A tryptophan sits in a short loop between helical stretches of the target, a plasmid stabilization protein from Bacteroidota. That loop and the helices beside it form most of the site for a designed nanobody.

The target sequence: MSFVVKWTTEAKFTLNQNLDYLSKEWDVLTINNFLDRIDEVVNSIQQNPKLYPVYRKSDQVYKCVINKHITLFYRVSKSANRIDLITFWNTHQDPESLKI

The starting nanobody: QVQLVESGGGLVQPGGSLRLSCAASGFSFDDYDFVIMGWFRQAPGQGLEAVAAINSRGGTKYYADSVKGRFTISRDNSKNTLYLQMNSLRAEDTAVYYCAALRVYIDDDFEFERYWGQGTLVTVSS

Backbone model:
């Protein structure tokens, strides 16, 4: 039995920002690998939400490196059987701007 | 239904030119959901090679080193058609050329799809 994945507004927005960023640098393989990796990660955390490192224990936030530049932060709500995708954070951004 | 239909292939002498067309249906090239549109080719006994593409969101064009300066990718949104102008053709350009597009959906759920045309044969021979 797998968890339900919810795409937050922030996660959708930042995914689009990262797609736009990658599109400016154009690399067919990089964009395809990025999308394949996201699909793989989302499927994996549905099956095993604790697969990736804990970022913040107090509210069950985890992080998963998508590629060299992009990290997914997500929250596990075990009581709701739900995973909330919070943000696709790009390492080119100021670390102080990360607000989870 | 998204469909991609290539045309314009054929036999041409070395140094000649051809223009390939890829007519798209079931979507508009202006659609933000499409992130990559381009041309791939496969020569006999070889793997698939990316030839030229446009990043629909950023508008940036890509060309393989082997075709830079000789090939030009363009699109005509009013005709929903992608083009590849191939000049100064060489024998090593002989291949089946495929039109391709990558679409990403992130409204409710994340999904992506890859679309391929049927291919058009380009033969460069004396």
């Amino acid at each position: 039995m797998s968890f339900v994945v919810k795409w937050t507004t922030e996660a959708k927005f930042t995914l689009n920002q990262n797609l736009d960023y990658l599109s400016k640098e154009w690399d067919v393989l990089t964009i395809n690998n990025f999308l394949d990796r996201i699909d793989e990660v989302v499927n994996s955390i549905q099956q095993n939400p604790k697969l990736y490192p804990v970022y913040r224990k107090s509210d069950q936030v985890y992080k998963c490196v998508i590629n060299k530049h992009i990290t997914l932060f997500y929250r596990v709500s075990k009581s709701a059987n739900r995973i909330d995708l919070i943000t696709f954070w790009n390492t080119h951004q100021d670390p102080e701007s990360l607000k989870i | 239904q998204v469909q991609l239909v290539e045309s314009g292939g054929g036999l041409v002498q070395p140094g000649g030119s051809l223009r390939l067309s890829c007519a798209a249906s079931g979507f508009s090239f202006d659609d933000y959901d499409f992130v990559i549109m381009g041309w791939f080719r496969q020569a006999p006994g070889q793997g698939l090679e990316a030839v030229a593409a446009i990043n629909s969101r950023g508008g940036t064009k890509y060309y393989a080193d082997s075709v830079k300066g000789r090939f030009t990718i363009s699109r005509d949104n009013s005709k929903n058609t992608l083009y590849l102008q191939m000049n100064s053709l060489r024998a090593e350009d002989t291949a089946v050329y495929y039109c391709a597009a990558l679409r990403v959906y992130i409204d409710d759920d994340f999904e992506f799809e890859r679309y391929w045309g049927q291919g058009t044969l380009v033969t460069v021979s004396s």

Every structure and binding outcome here is computed, and none has been measured. Numbering runs sequentially along each chain, without an antibody scheme.

At the start, the binder's I36, A53 and Y62 gather around that tryptophan, target W26. The binder's third binding loop, CDR3, surrounds target L35 with L102, V104, F110 and F112. Each step edits the best design so far, called the reference, and only an improvement replaces it.

## Step 1: Y32R

Binder Y32, in CDR1, has no consistent contact with the target. With Y32R in place, the target is predicted to be engaged worse than by the reference. The arginine only grazes target N16, while binder I36 and A53 lose target W26, which may explain the cost.

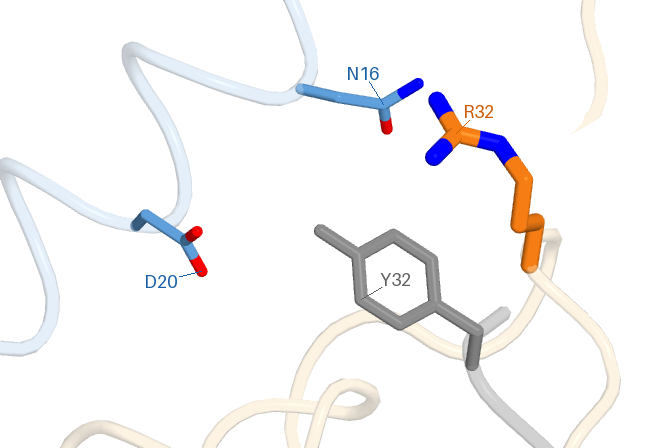
Y32R near target N16 and D20, with the old side chain in gray, the new one in orange and target residues in blue. These views use one predicted model apiece and draw its polar contacts as dashes; some don't hold up in repeat predictions, and the text doesn't count them.

## Step 2: L102N

Binder L102, in CDR3, rests against target L35. The L102N variant is expected to associate far less readily than the reference. No reliable bound arrangement emerges, so there are no new contacts to read. A polar amide is probably a poor partner for the target's leucine.

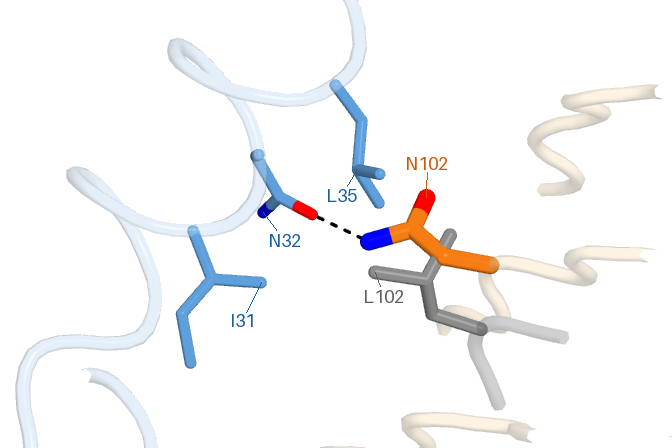
L102N with target I31, N32 and L35.

## Step 3: D108G

This edit strips the side chain from binder D108, a CDR3 residue with no stable target partner. Relative to the reference, predicted binding stays about the same. The glycine brushes target V5 and W7, and binder R57 meets target N16, without evident benefit.

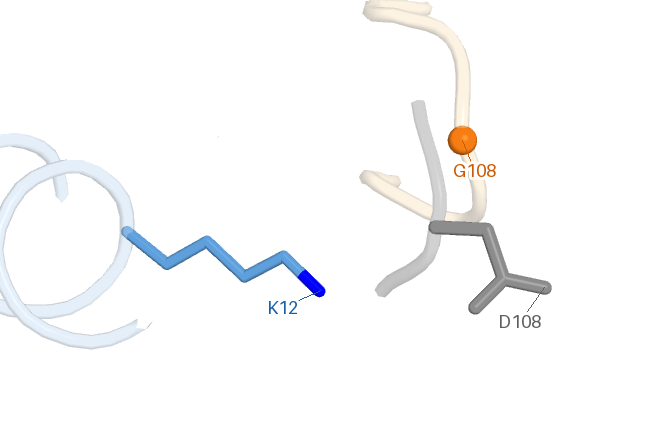
D108G with target K12.

## Step 4: D108F

Here the same unengaged aspartate becomes a large aromatic residue. The D108F variant is modelled to engage the target about as strongly as the reference does. The ring finds no lasting partner either, suggesting that this position lies outside the working interface.

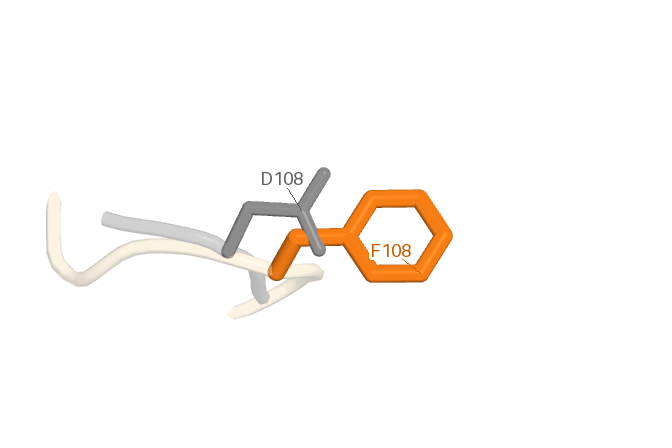
D108F, with the old binder laid onto the new pose and no target residue close enough to draw.

## Step 5: F34W

Binder F34, in CDR1, makes no regular contact with the target. In silico, F34W should raise affinity, and it joins the reference. The tryptophan lies against target N16, L19, D20 and S23 and hydrogen-bonds to D20. Its larger ring likely reaches a helix that phenylalanine misses, and its ring NH supplies a donor that phenylalanine lacks.

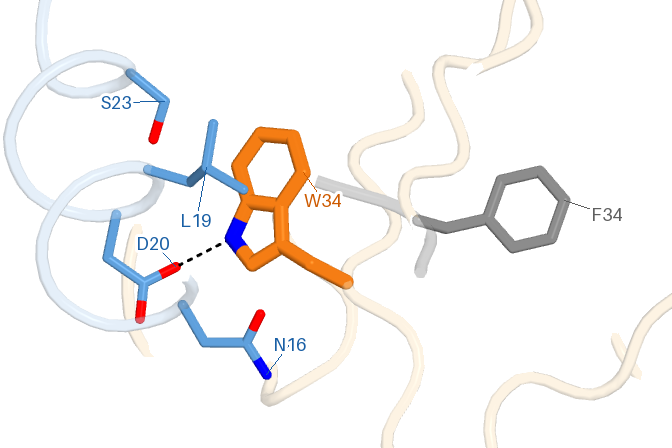
F34W with target N16, L19, D20 and S23, the old binder laid onto the new pose.

## Step 6: F110I

Binder F110, in CDR3, nestles among target W7, L15, L35, I38 and D39. Changing it to isoleucine worsens predicted binding sharply, and the complex can no longer be placed with confidence. Isoleucine is still hydrophobic, so this mostly nonpolar patch seems to need the size or flat shape of the ring.

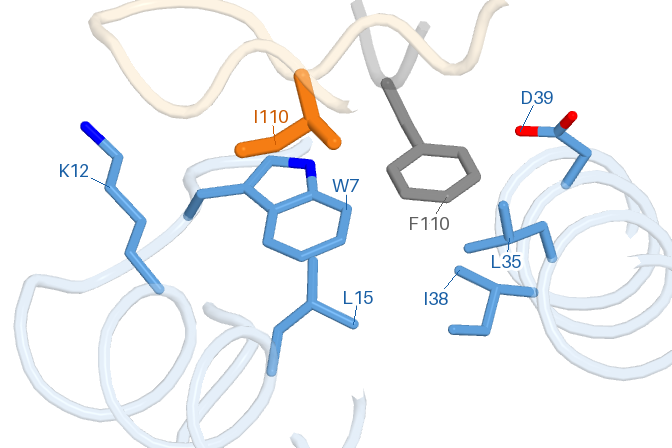
F110I with target W7, K12, L15, L35, I38 and D39.

## Step 7: R57Y

In the reference, binder R57 in CDR2 forms a salt bridge with target D20. With R57Y in place, computed binding is weaker. The tyrosine merely skims target N16, and binder W34 loses target S23. Giving up the charge pair is the likely cost.

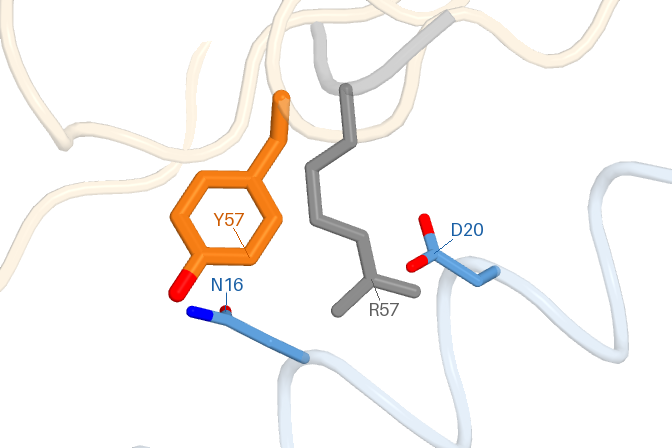
R57Y with target N16 and D20.

## Step 8: L102Q

Glutamine replaces binder L102, which leans on target L35. This variant is predicted to associate far less readily than the reference, and it yields no trustworthy pose. Glutamine is longer than asparagine yet fares similarly, which points toward polarity as the trouble more than reach.

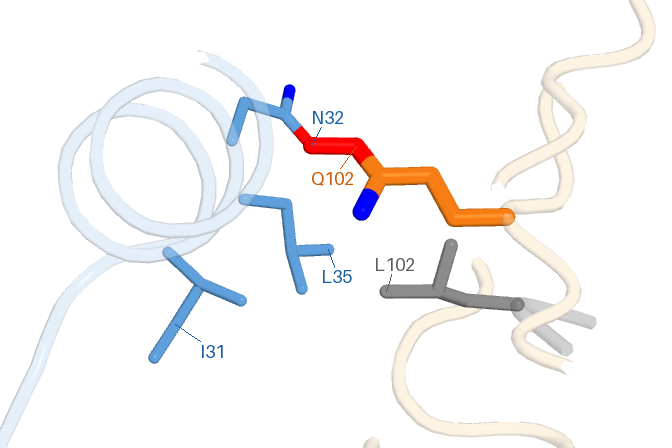
L102Q with target I31, N32 and L35.

## Step 9: R114L

Binder R114, in CDR3, hydrogen-bonds to target N32. With leucine there, predicted binding improves, and R114L is carried forward alongside F34W. The leucine settles against target V28, while binder A100 gains target W26 and binder F112 gains target D39. Nonpolar packing may be worth more here than a hydrogen bond for which water competes.

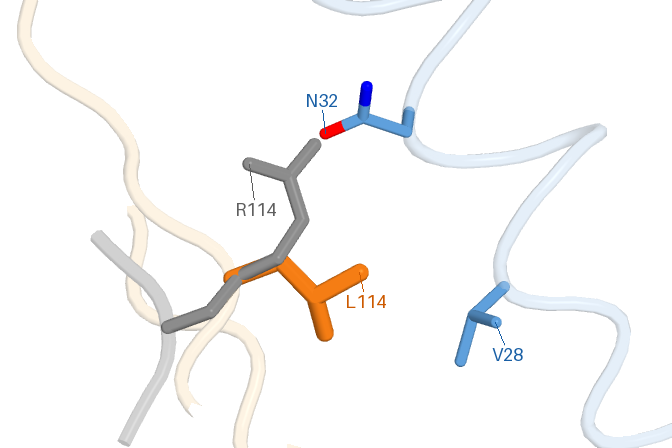
R114L with target V28 and N32.

## Step 10: I36T

Binder I36, in CDR1, sits against target S23 and W26. The I36T variant is modelled to engage the target less strongly than the reference does. Threonine hardly reaches S23. Binder A52 loses a backbone hydrogen bond to target W26, and the contacts just gained by binder A100 and F112 disappear. The smaller, more polar side chain probably supports the target's loop less well.

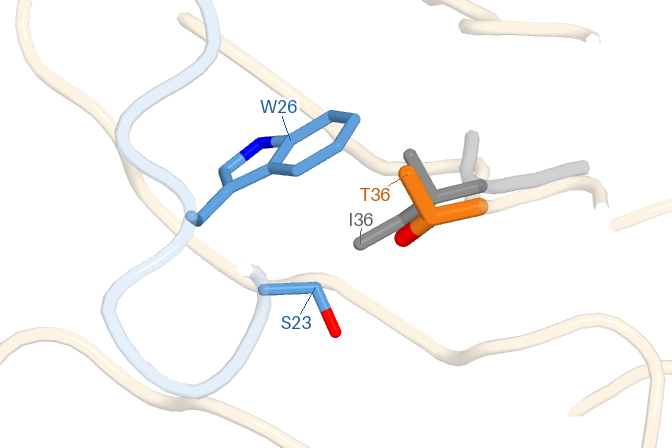
I36T with target S23 and W26.

## Step 11: L102R

Binder L102 now touches target I31 as well as L35. In silico, L102R should lower affinity greatly. No dependable pose is found. Like the amides, charged arginine brings a polar group to a hydrophobic surface, where shedding water is presumably too costly.

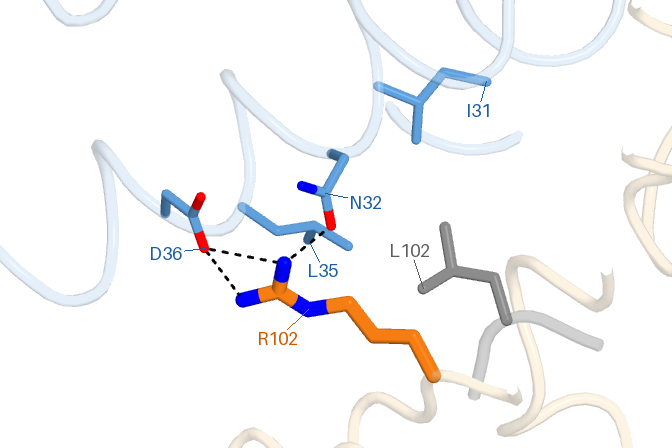
L102R with target I31, N32, L35 and D36.

## Step 12: G38Y

Consider G38Y, which puts a large ring on a binder CDR1 glycine that only grazes target W26. Predicted binding is left about where it was, so the glycine stays. The tyrosine lies against target W26 and V28 and hydrogen-bonds to their backbone. Binder W34 gains target I31, and binder Y62 hydrogen-bonds to target S23. However, W34 stops packing against target D20, and binder I36 loses target S23 and W26, so the changes may cancel.

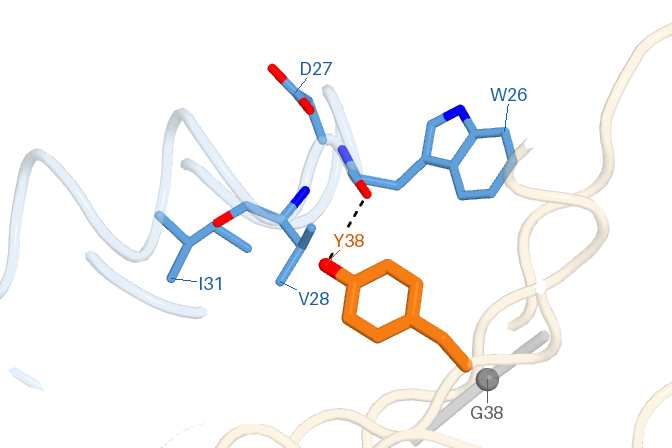
G38Y with target W26, D27, V28 and I31.

## Step 13: G38I

The same glycine, at the fringe of target W26, becomes isoleucine. With G38I in place, the target is predicted to be engaged worse than by the reference. Isoleucine still makes only glancing contact with W26. Binder R57 gains a salt bridge to target D20 and binder L102 reaches target V28, but binder W34 loses packing against target D20 and S23, and binder W39 loses a backbone hydrogen bond to W26. Since tyrosine is tolerated, branching near the backbone is a likelier problem than bulk.

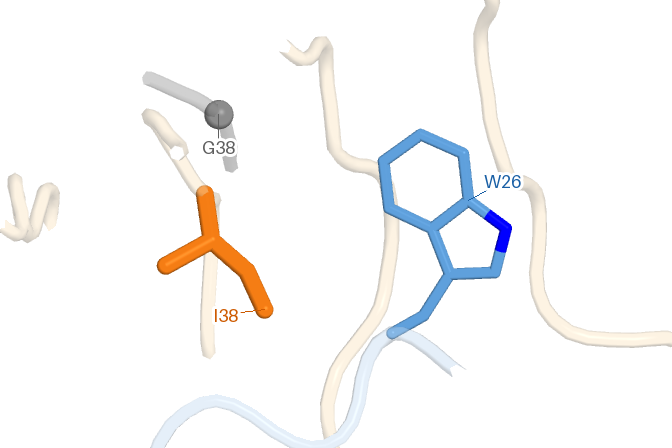
G38I with target W26.

## Step 14: F112Y

Binder F112, in CDR3, lies across target L35, D36 and D39. The F112Y variant is expected to associate more readily, and it becomes the reference. The ring keeps those partners and adds a hydrogen bond to D36, the likely source of the gain. Contacts also shift elsewhere: binder W34 trades target N16 for I31, binder I36 trades target S23 and W26 for V28, and binder F40 picks up target D27.

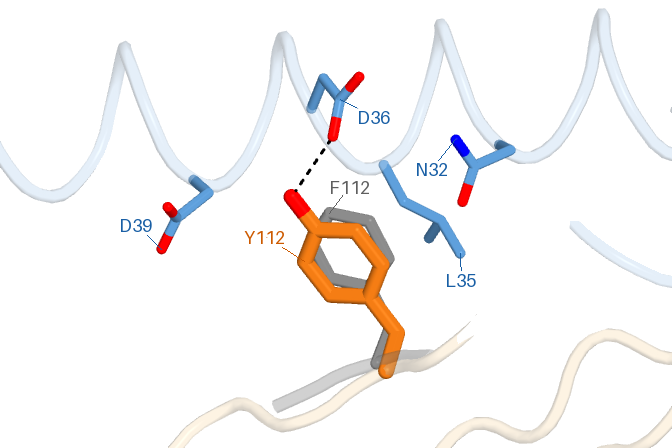
F112Y with target N32, L35, D36 and D39.

## Step 15: I106T

Binder I106, in CDR3, rests on target K12. With threonine there, predicted binding deteriorates relative to the reference. The new residue touches target W7 as well as K12, while the shifts just seen at binder W34, I36 and F40 reverse. The local contacts do not explain the decline, though lost nonpolar surface may contribute.

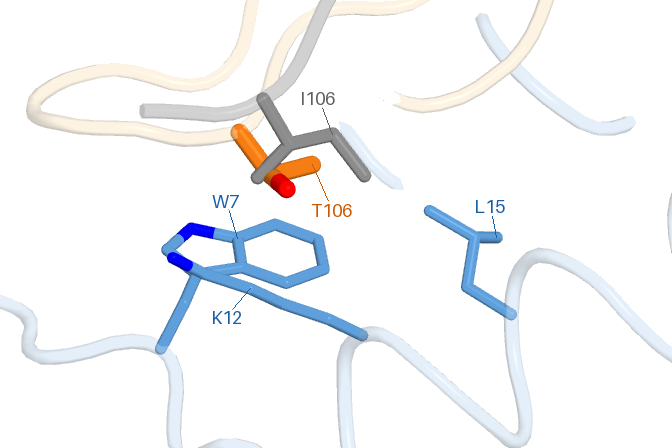
I106T with target W7, K12 and L15.

## Step 16: D33N

Binder D33, in CDR1, has no settled target partner. The D33N variant is modelled to engage the target about as strongly as the reference does. Asparagine also stays unengaged, so the charge here seems to matter little.

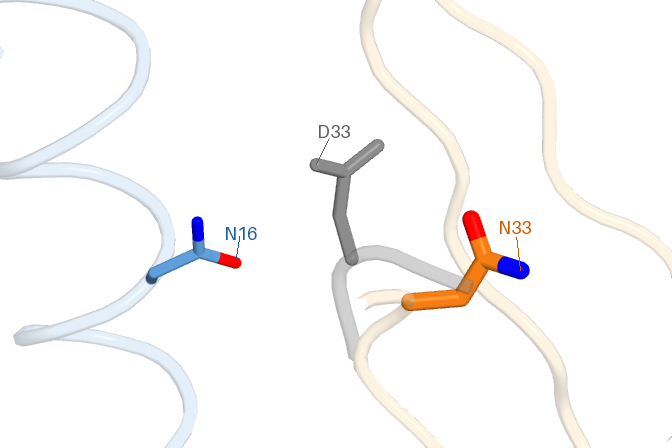
D33N with target N16.

## Step 17: T60Q

Binder T60, in CDR2, touches target K24. In silico, T60Q should not appreciably alter affinity. Glutamine keeps K24 and adds target S23, but binder W34 loses S23, and binder N55 moves its hydrogen bond from S23 to target D20. This looks like an even exchange.

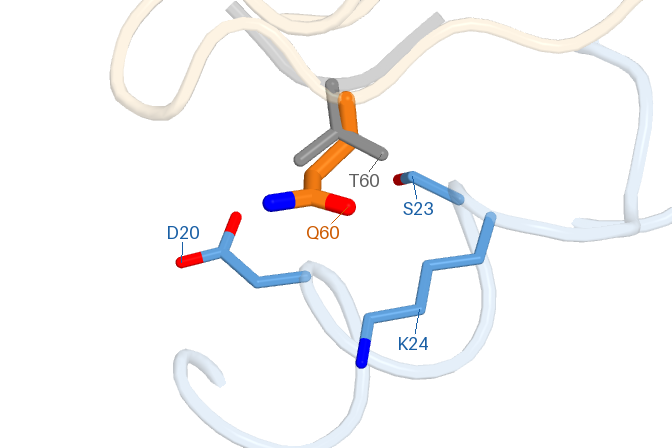
T60Q with target D20, S23 and K24.

## Step 18: V104W

Consider V104W, which enlarges a binder CDR3 residue lying against target L19. It is predicted to worsen binding. The tryptophan spreads over target L15, N16 and L19, while binder W34 loses target S23. The new ring may crowd the stretch of helix that W34 already occupies.

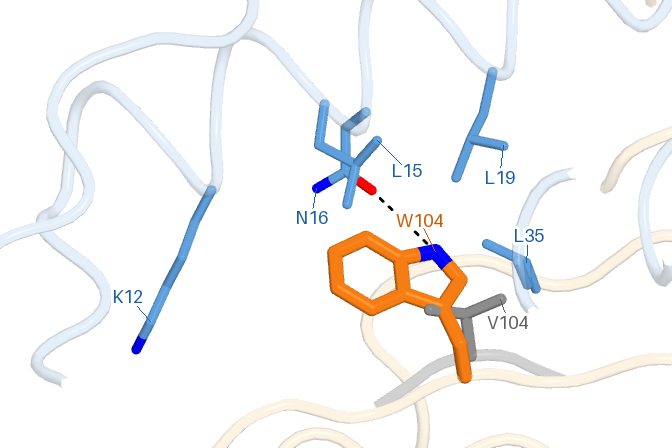
V104W with target K12, L15, N16, L19 and L35.

## Step 19: K61T

Binder K61, in CDR2, only skims target S23 and K24. With K61T in place, the target is predicted to be engaged about as well as by the reference. Threonine is just as peripheral, which probably explains the indifference, although binder N55 gains a hydrogen bond to target D20.

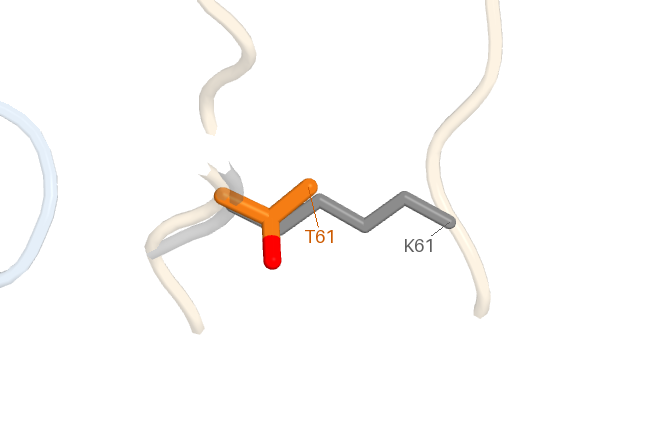
K61T, with no target residue close enough to draw.

## What the target wants

The best design carries F34W, R114L and F112Y. Its predicted binding is far better than the starting nanobody's, and its interface is modelled with confidence.

The final sequence: QVQLVESGGGLVQPGGSLRLSCAASGFSFDDYDWVIMGWFRQAPGQGLEAVAAINSRGGTKYYADSVKGRFTISRDNSKNTLYLQMNSLRAEDTAVYYCAALRVYIDDDFEYELYWGQGTLVTVSS

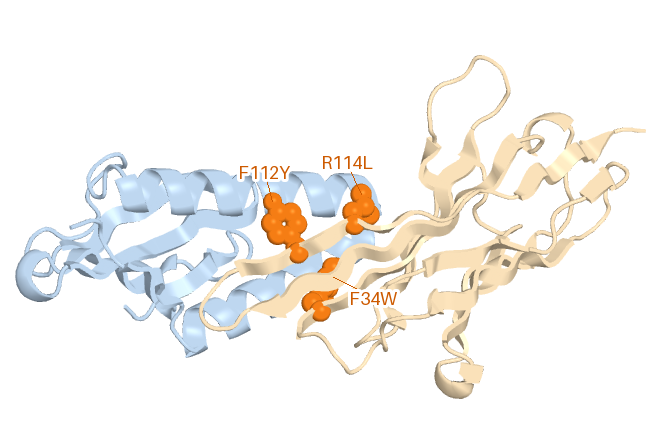
The whole final complex, with the target in pale blue, the binder in pale orange and the side chains changed by F34W, F112Y and R114L as orange spheres.

Above all, the predictions favor a hydrophobic core around target L35. Binder L102 covers target I31, N32 and L35, while the ring of binder F110 fits among target W7, L15, L35 and I38. Polar or charged residues at 102, and isoleucine at 110, bring the largest predicted losses.

Around that core, they favor aromatic residues that both pack and hydrogen-bond to an aspartate: binder W34 with target D20, and binder Y112 with target D36. Leucine is preferred to arginine at binder 114, where it ends up against target N32. The binder's F40 and Y62 line the region around the target's W26 loop, though no edit tests them.

The predictions argue against threonine in place of binder I36 or I106, tyrosine at 57, arginine at 32, isoleucine at 38 and tryptophan at 104. The edits tried at binder 33, 60, 61 and 108 make little difference. Extra contact alone is not enough: the favored binder keeps its nonpolar core intact and adds side chains whose shape and chemistry match the target surface they meet.